# Designing a minibinder against a Vibrionaceae STAS-like domain

A tyrosine, set between a proline and a glycine in a surface loop, was the landmark of this binding site. It belonged to a STAS-like domain-containing protein from Vibrionaceae, the target of a 94-residue helical minibinder. Nobody measured binding: every structure and outcome described here was computed by a model.

Target sequence: MKKKINVIKEFNEIPYGRYRFDAPGCEKTSGEIFREQFIRPILEDLTLEKLIIDFSDESLYGRSFLSEAIGGLIRKAYITKDEMAKKVEFIYPKETNQVQILVELSISESIYNSEPIGYEPDPTRNGTTNL

Starting binder: SEADKFTGLSKEQLEEIAKQLVELLMNPDLTIEQAKEKFLEKSKDFSQAGRNFAQYIVDRLFAPEVTGDKDKANDAVQFALSQAVEAARAAQAQ

The two are predicted to dock like this:
Amino acid sequence: MKKKINVIKEFNEIPYGRYRFDAPGCEKTSGEIFREQFIRPILEDLTLEKLIIDFSDESLYGRSFLSEAIGGLIRKAYITKDEMAKKVEFIYPKETNQVQILVELSISESIYNSEPIGYEPDPTRNGTTNL
Amino acid sequence: SEADKFTGLSKEQLEEIAKQLVELLMNPDLTIEQAKEKFLEKSKDFSQAGRNFAQYIVDRLFAPEVTGDKDKANDAVQFALSQAVEAARAAQAQ
Repeated sequence: MKKKINVIKEFNEIPYGRYRFDAPGCEKTSGEIFREQFIRPILEDLTLEKLIIDFSDESLYGRSFLSEAIGGLIRKAYITKDEMAKKVEFIYPKETNQVQILVELSISESIYNSEPIGYEPDPTRNGTTNL
Repeated sequence: SEADKFTGLSKEQLEEIAKQLVELLMNPDLTIEQAKEKFLEKSKDFSQAGRNFAQYIVDRLFAPEVTGDKDKANDAVQFALSQAVEAARAAQAQ
């Protein structure tokens, strides 16, 4: 199976925040919610050959959103770095390389299984804004 | 409401204004205060609605939780943008 998700068209037109509790609206906009509700169910499908995550319709993604949505896949042990390189592809906005830099940094800095099932984030320890 | 002063702007216009501040915030040579000052200087060339939105965003960078942390400042800009787009659409749907 091959799947493509356009972030702006299918998830949220203005994604922001790391966790669902960071600010009003983050229960619909955050990297945690995108990871858990859109990405994770697709990765659990054993017939998956390729997932394409398309960031190209917008360039305003923040580091918190990208780190939690993509790096969080590795930190929660939903996928290894090697398996991500084989099964996941990203499309980036052409007007800037910043989204690509942040996604690649998020992958490279994430430690596999460092935030396992049962981990509860603490906004005051994780630097998450309280908007 | 405070959004009344920029509800005539489209999502794309609001995004373009917000993008200019985000780009300044991402410059490692600038503090958040310097990015704000440069953004407000650039905003003098915006329409009146654009200047009103520029001030709306900047006011949200002075919240205590955003001092010194550019990731938090970026989140604040994007939250303000989300609220502004929602307000503009509600006003235009009447």

The target's tyrosine, Tyr16, lay in a loop with Glu13, Ile14 and Gly17, and a second loop ran from Glu58 to Gly62. The binder's fourth helix lay across both, while its first helix touched Glu13, Leu60 and Gln98. Each variant carried one mutation and was compared with the template, meaning the best design up to that point.

## 1. Position 79

With arginine in place of the binder's Phe79, the design was predicted to bind far better. Phenylalanine had rested against the target's Tyr16, Pro24 and Leu131. Arginine kept these contacts and added a hydrogen bond to the Pro24 backbone. Its long stem and polar tip may have suited a partly exposed spot better than a nonpolar ring did. This variant became the template.

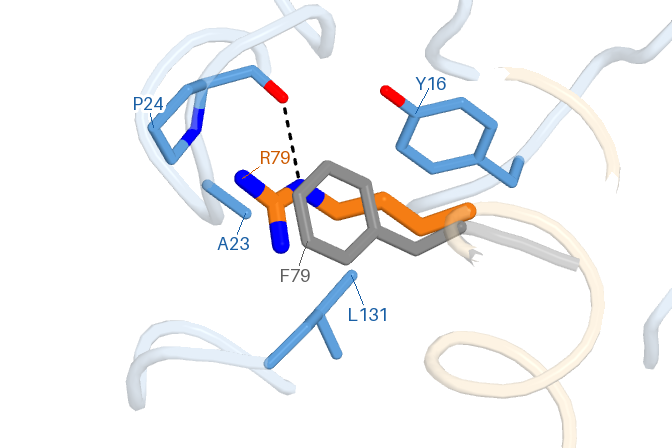
Arginine (orange) in place of Phe79 (gray), with the target's Tyr16, Ala23, Pro24 and Leu131 in blue. In every panel, a dashed line is a polar contact in that particular model; a bond that most other predictions lack is treated as absent in the text.

## 2. Position 11

Histidine in place of the binder's Lys11 made predicted affinity fall sharply. Lysine had lain against the target's Glu13, whereas histidine only grazed Glu13 and Ile14. Elsewhere, the binder's Arg79 gained contact with target Ala23, but its Asp75 lost a hydrogen bond to the backbone of target Gly17. Shorter and mostly uncharged, histidine was probably a poor partner for an acidic neighbor. Lys11 stayed.

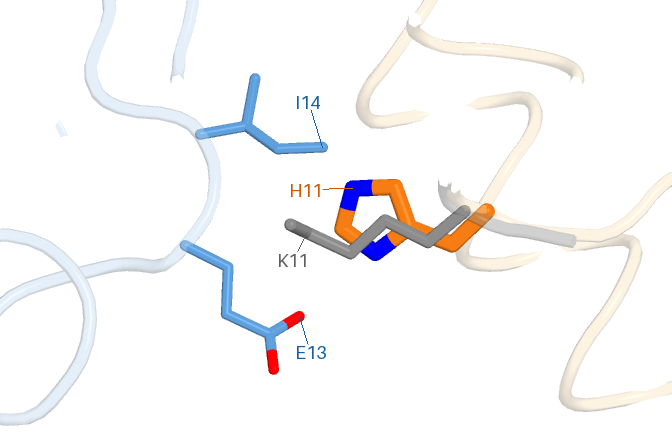
Histidine in place of Lys11, beside the target's Glu13 and Ile14.

## 3. Position 81

The variant with phenylalanine in place of the binder's Leu81 ranked worse. Leucine had touched the target's Ile14; the ring met Leu60 instead, and the binder shifted. New polar contacts formed with the target's Ser59 and Arg63, but the binder's Asp75 and Arg79 lost their hydrogen bonds to Gly17 and Pro24. The extra bulk seemed to have traded one loop for the other, and leucine was kept.

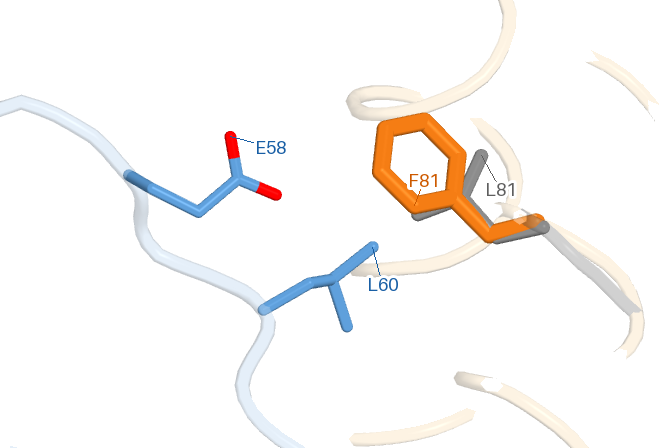
Phenylalanine in place of Leu81 near the target's Glu58 and Leu60, with the old binder laid onto the new pose.

## 4. Position 75

Glutamate in place of the binder's Asp75 left the design much less likely to bind, by the model. Aspartate had hydrogen-bonded to the target's Ser64 and Gly17 backbone, despite lying near the like-charged Asp22. Glutamate kept the Gly17 bond and reached Leu131, but let go of Ser64. The binder's Gln78 and Arg79 also lost touch with target Tyr16 and Pro24 respectively, although its Asp71 gained a salt bridge to target Arg63. With the charge unchanged, the added length was the likely problem. The mutation was dropped.

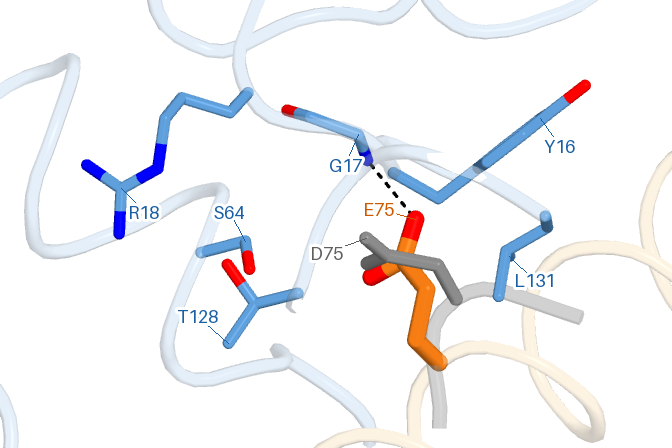
Glutamate in place of Asp75, among the target's Tyr16, Gly17, Ser64 and Leu131.

## 5. Position 74

Predicted affinity rose with glutamine in place of the binder's Asn74. Asparagine had hardly reached the target's Gly62, while glutamine, one methylene longer, settled against it. The binder's Gln78 also gained a hydrogen bond to the backbone of target Pro15. Glycine leaves the main chain exposed, and the extra reach plausibly closed a small gap above it. Gln74 joined Arg79 in the template.

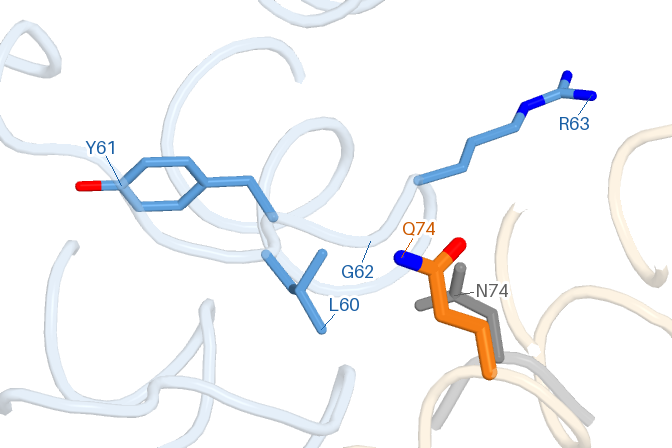
Glutamine in place of Asn74, next to the target's Leu60, Tyr61, Gly62 and Arg63.

## 6. Position 75

Asparagine in place of the binder's Asp75 ranked far worse. The amide still hydrogen-bonded to the target's Gly17 backbone, but lost both the close fit against Gly17 and the bond to Ser64. Removing the charge near target Asp22 brought no net benefit. Since asparagine is about the size of aspartate, this suggested that the carboxylate mattered as well as the length. Asp75 was retained.

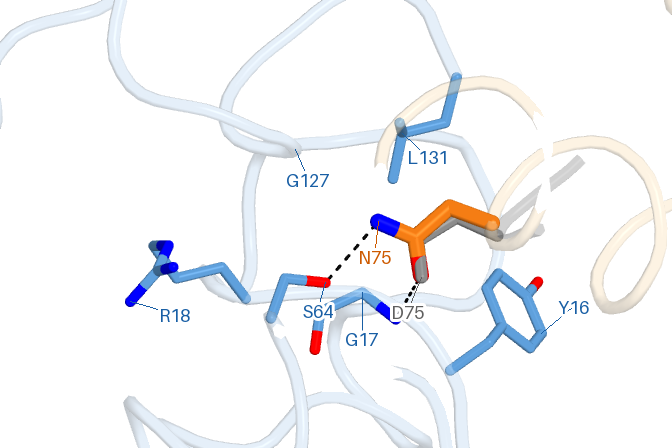
Asparagine in place of Asp75, with the target's Tyr16, Gly17, Arg18 and Ser64.

## 7. Position 82

A variant carrying threonine in place of the binder's Ser82 was predicted to bind much worse. Serine had fitted closely against the target's Ile14 and Tyr16, and threonine only brushed them. Threonine branches right beside the backbone, so its methyl group may have kept the helix from seating against this loop. The template kept serine.

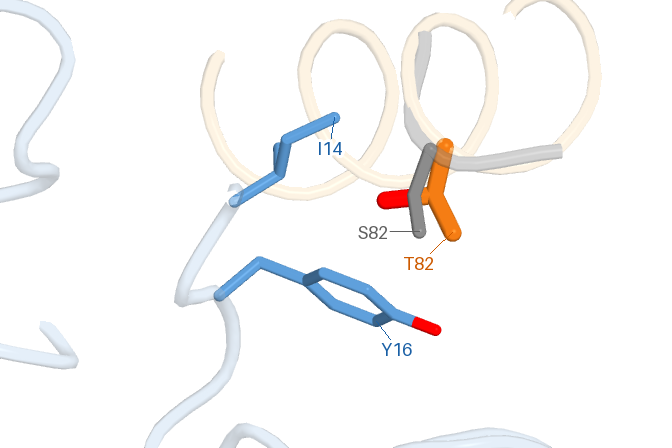
Threonine in place of Ser82, facing the target's Ile14 and Tyr16.

## 8. Position 89

Histidine in place of the binder's Arg89 left predicted affinity about the same. Arginine's salt bridge to the target's Glu13 gave way to a hydrogen bond and close contact with that same residue. One polar interaction apparently stood in for another at this edge of the interface. With nothing gained, Arg89 remained.

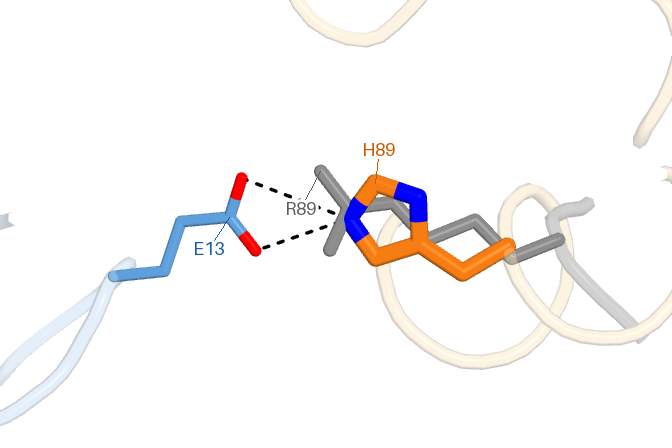
Histidine in place of Arg89, opposite the target's Glu13.

## 9. Position 82

By the model, tryptophan in place of the binder's Ser82 made binding far less likely. The large ring touched the target's Ile14 and Tyr16, as serine had, and extended to Pro24, Gly25 and Thr29. The binder moved, however: its Asp71 gained a salt bridge to target Arg63 while its Asp75 lost the bond to target Gly17. The wider contact probably came at the price of the original seating, and tryptophan was discarded.

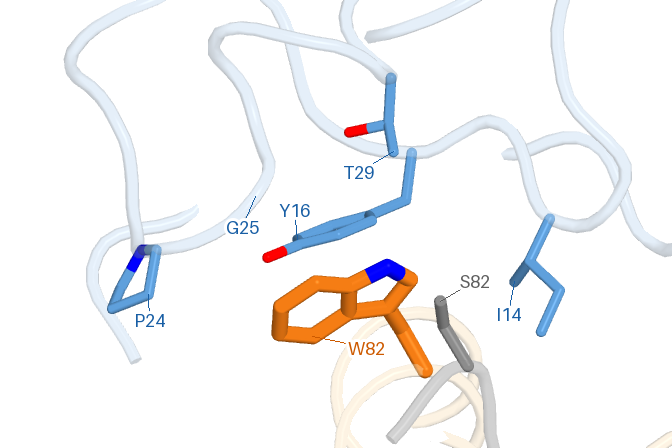
Tryptophan in place of Ser82, with the target's Ile14, Tyr16, Pro24, Gly25 and Thr29.

## 10. Position 75

With arginine in place of the binder's Asp75, predicted affinity fell steeply. The model found no pose it could trust, so there were no new contacts to compare with aspartate's bonds to the target's Gly17 and Ser64. A positive charge might have attracted target Asp22, but a long cation presumably could not fill the role of a short carboxylate. The template was unchanged.

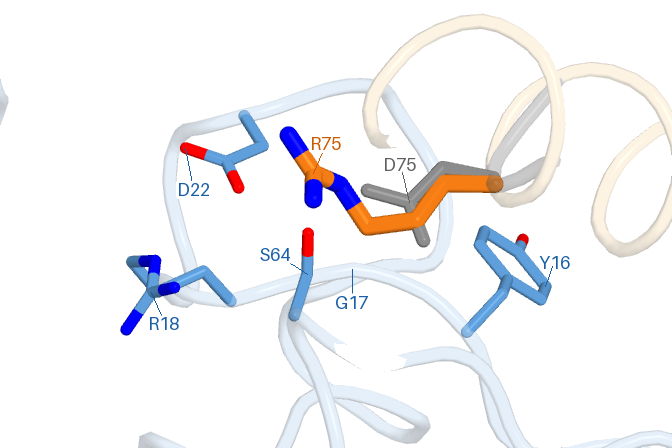
Arginine in place of Asp75 near the target's Gly17, Arg18, Asp22 and Ser64, with the variant laid onto the earlier design's pose.

## 11. Position 78

Phenylalanine in place of the binder's Gln78 was predicted to bind better. Glutamine had touched the target's Leu60 and hydrogen-bonded to the Pro15 and Leu60 backbones. The ring gave up those bonds and nestled among Tyr16, Leu60, Tyr61 and Gly62, a largely nonpolar surface spanning both loops. Covering that surface likely outweighed the loss.

Other contacts adjusted too. The binder's Gln74 exchanged its contact with target Gly62 for a hydrogen bond to the Arg63 backbone, its Lys19 bonded to target Ser59, and its Met26 met target Leu102. Phe78 was carried forward with Gln74 and Arg79.

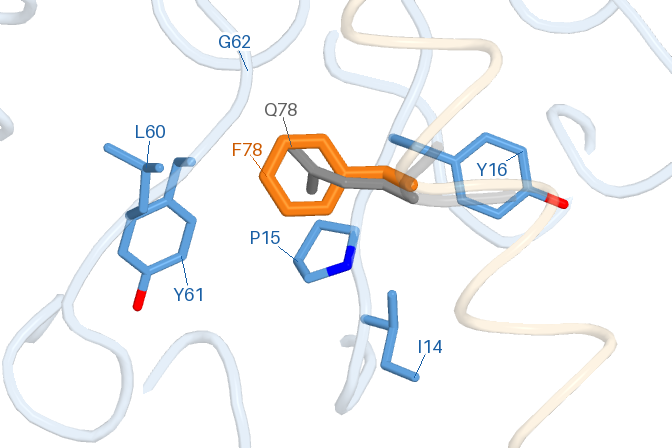
Phenylalanine in place of Gln78, among the target's Pro15, Tyr16, Leu60, Tyr61 and Gly62.

## 12. Position 82

The design ranked worse with tyrosine in place of the binder's Ser82. Tyrosine kept serine's contacts with the target's Ile14 and Tyr16 and added Thr29. Meanwhile, the binder's Asp75 loosened against target Gly17, and its Arg79 lost hold of target Pro24. As with threonine and tryptophan, a larger side chain seemed to disturb the fit, though the penalty did not simply track size. Serine stayed.

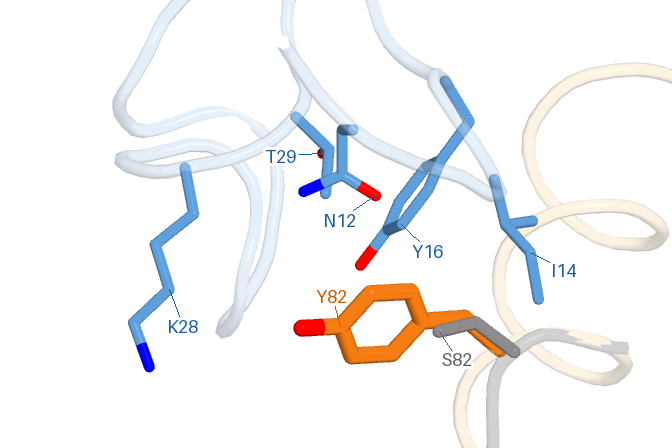
Tyrosine in place of Ser82, near the target's Ile14, Tyr16 and Thr29.

## 13. Position 15

Leucine in place of the binder's Glu15 was about as likely to bind as the template, by the model. Glutamate had sat near the target's Glu58, a potential repulsion, and leucine removed the charge while making only glancing contact. The two acids may have been exposed enough for water to screen them. Leucine was not adopted.

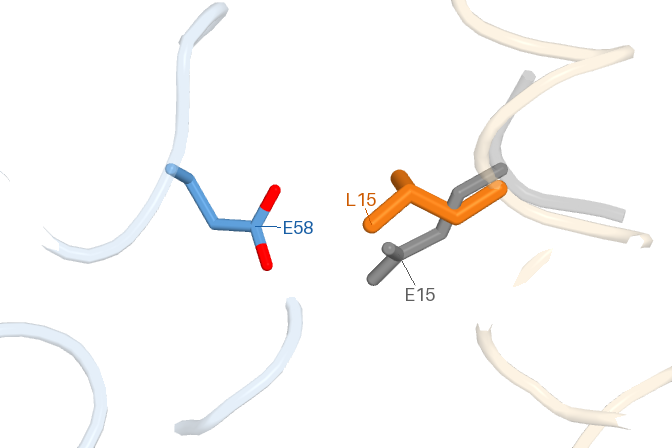
Leucine in place of Glu15, beside the target's Glu58.

## 14. Position 79

The ranking hardly moved with glutamate in place of the binder's Arg79. Arginine had touched the target's Tyr16, Ala23 and Pro24 and bonded to the Pro24 backbone; glutamate touched only Tyr16. The contacts did not explain why this cost so little. In this template, at least, neither the positive charge nor that bond appeared essential, so the earlier gain may have come partly from exchanging phenylalanine for a flexible polar residue. Arg79 was kept.

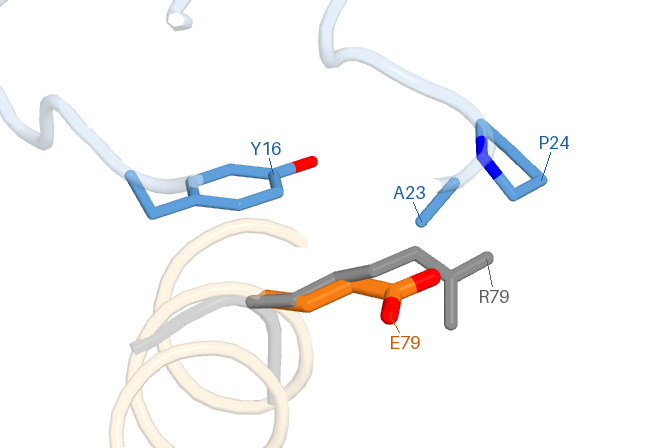
Glutamate in place of Arg79, with the target's Tyr16, Ala23 and Pro24.

## 15. Position 26

Valine in place of the binder's Met26 lowered predicted affinity. Methionine had reached the target's Leu102, whereas valine lay against the polar Gln98. The short, branched side chain probably lacked the reach to keep the hydrophobic pairing. Methionine remained in the template.

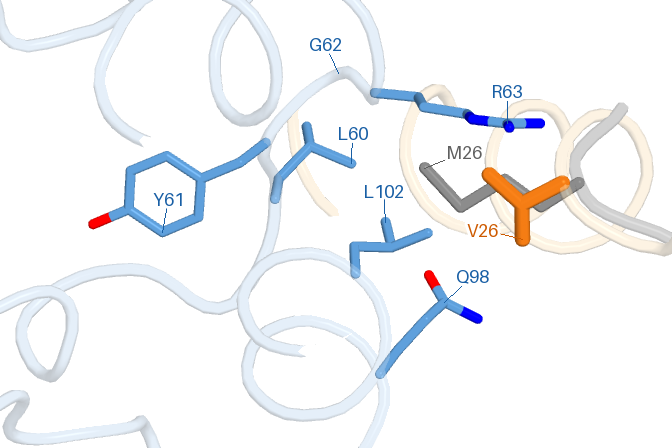
Valine in place of Met26, with the target's Leu60, Gln98 and Leu102.

## 16. Position 72

With glutamine in place of the binder's Lys72, the design was predicted to bind about equally well. Lysine had skimmed the target's Thr124, Arg125 and Asn126, and glutamine skimmed Thr129, while the binder's Arg79 eased away from target Pro24. Such light contact with the target's C-terminal stretch probably contributed little either way. Lys72 stayed.

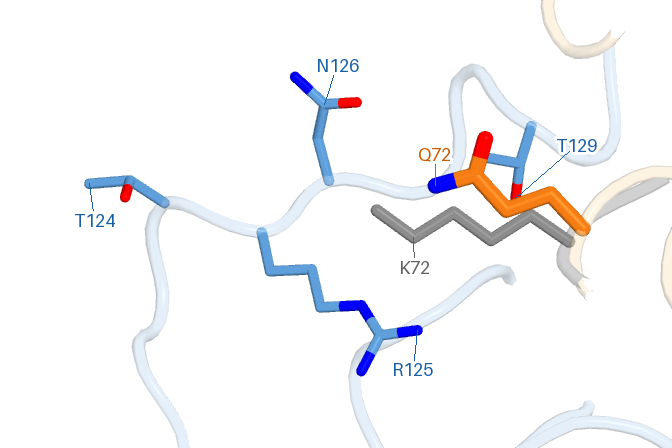
Glutamine in place of Lys72, near the target's Thr124, Arg125, Asn126 and Thr129.

## 17. Position 75

Glutamate in place of the binder's Asp75, now in the template with Gln74 and Phe78, ranked far worse. It kept the hydrogen bond to the target's Gly17 backbone but not aspartate's close fit there. The binder's Met26, Asp71 and Arg79 also lost interactions with target Leu102, Arg63 and Pro24 respectively. Aspartate had no bond to target Ser64 in this template, so that bond could not be the whole explanation for its advantage. A short carboxylate seated against Gly17 was the more consistent inference, and Asp75 was retained.

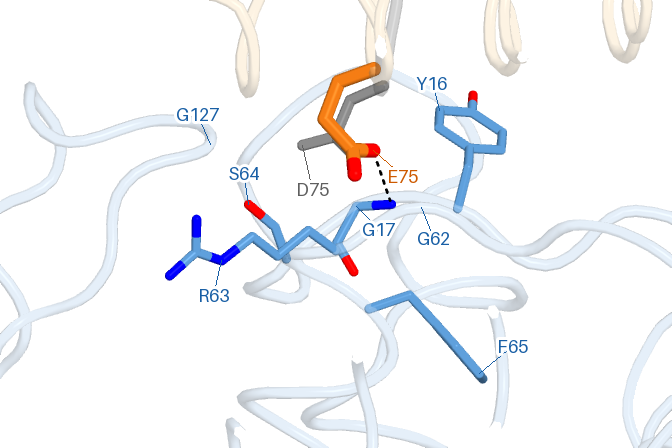
Glutamate in place of Asp75, among the target's Tyr16, Gly17, Arg63 and Ser64.

## What the target wants from a binder

The best design was variant 11, with glutamine in place of Asn74, phenylalanine in place of Gln78 and arginine in place of Phe79. It ranked far better than the starting binder, and the model was confident in its interface.

Final binder: SEADKFTGLSKEQLEEIAKQLVELLMNPDLTIEQAKEKFLEKSKDFSQAGRNFAQYIVDRLFAPEVTGDKDKAQDAVFRALSQAVEAARAAQAQ

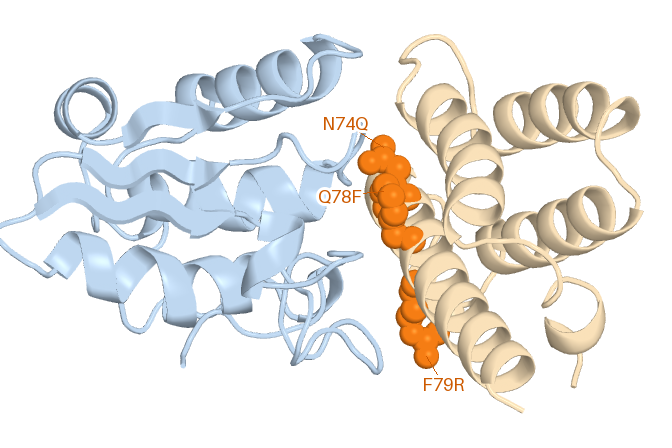
The final complex, with the target in pale blue, the binder in pale orange and the side chains that differ from the start as orange spheres.

The predictions favored a fourth helix seated closely across the target's two loops. Its key residues were a short carboxylate at binder position 75 against target Gly17, an aromatic ring at 78 between target Tyr16 and Leu60 to Gly62, and a small serine at 82 against target Ile14 and Tyr16. Glutamine's reach was preferred at 74, and leucine at 81 beside target Ile14. At 79, arginine was favored over phenylalanine, though glutamate later served about as well.

On the first helix, the predictions favored lysine at 11, which in the final design formed salt bridges with the target's Glu13 and Glu58, and a long hydrophobic side chain at 26 to reach target Leu102. Binder positions 15, 72 and 89 each tolerated the one mutation tried.

The changes to avoid, by the model, were lengthening, neutralizing or reversing the charge of the binder's Asp75, adding bulk at 81 or 82, and shortening the side chains at 11 or 26. Extra contacts were generally not favored when they came at the expense of the fit along the Tyr16 loop.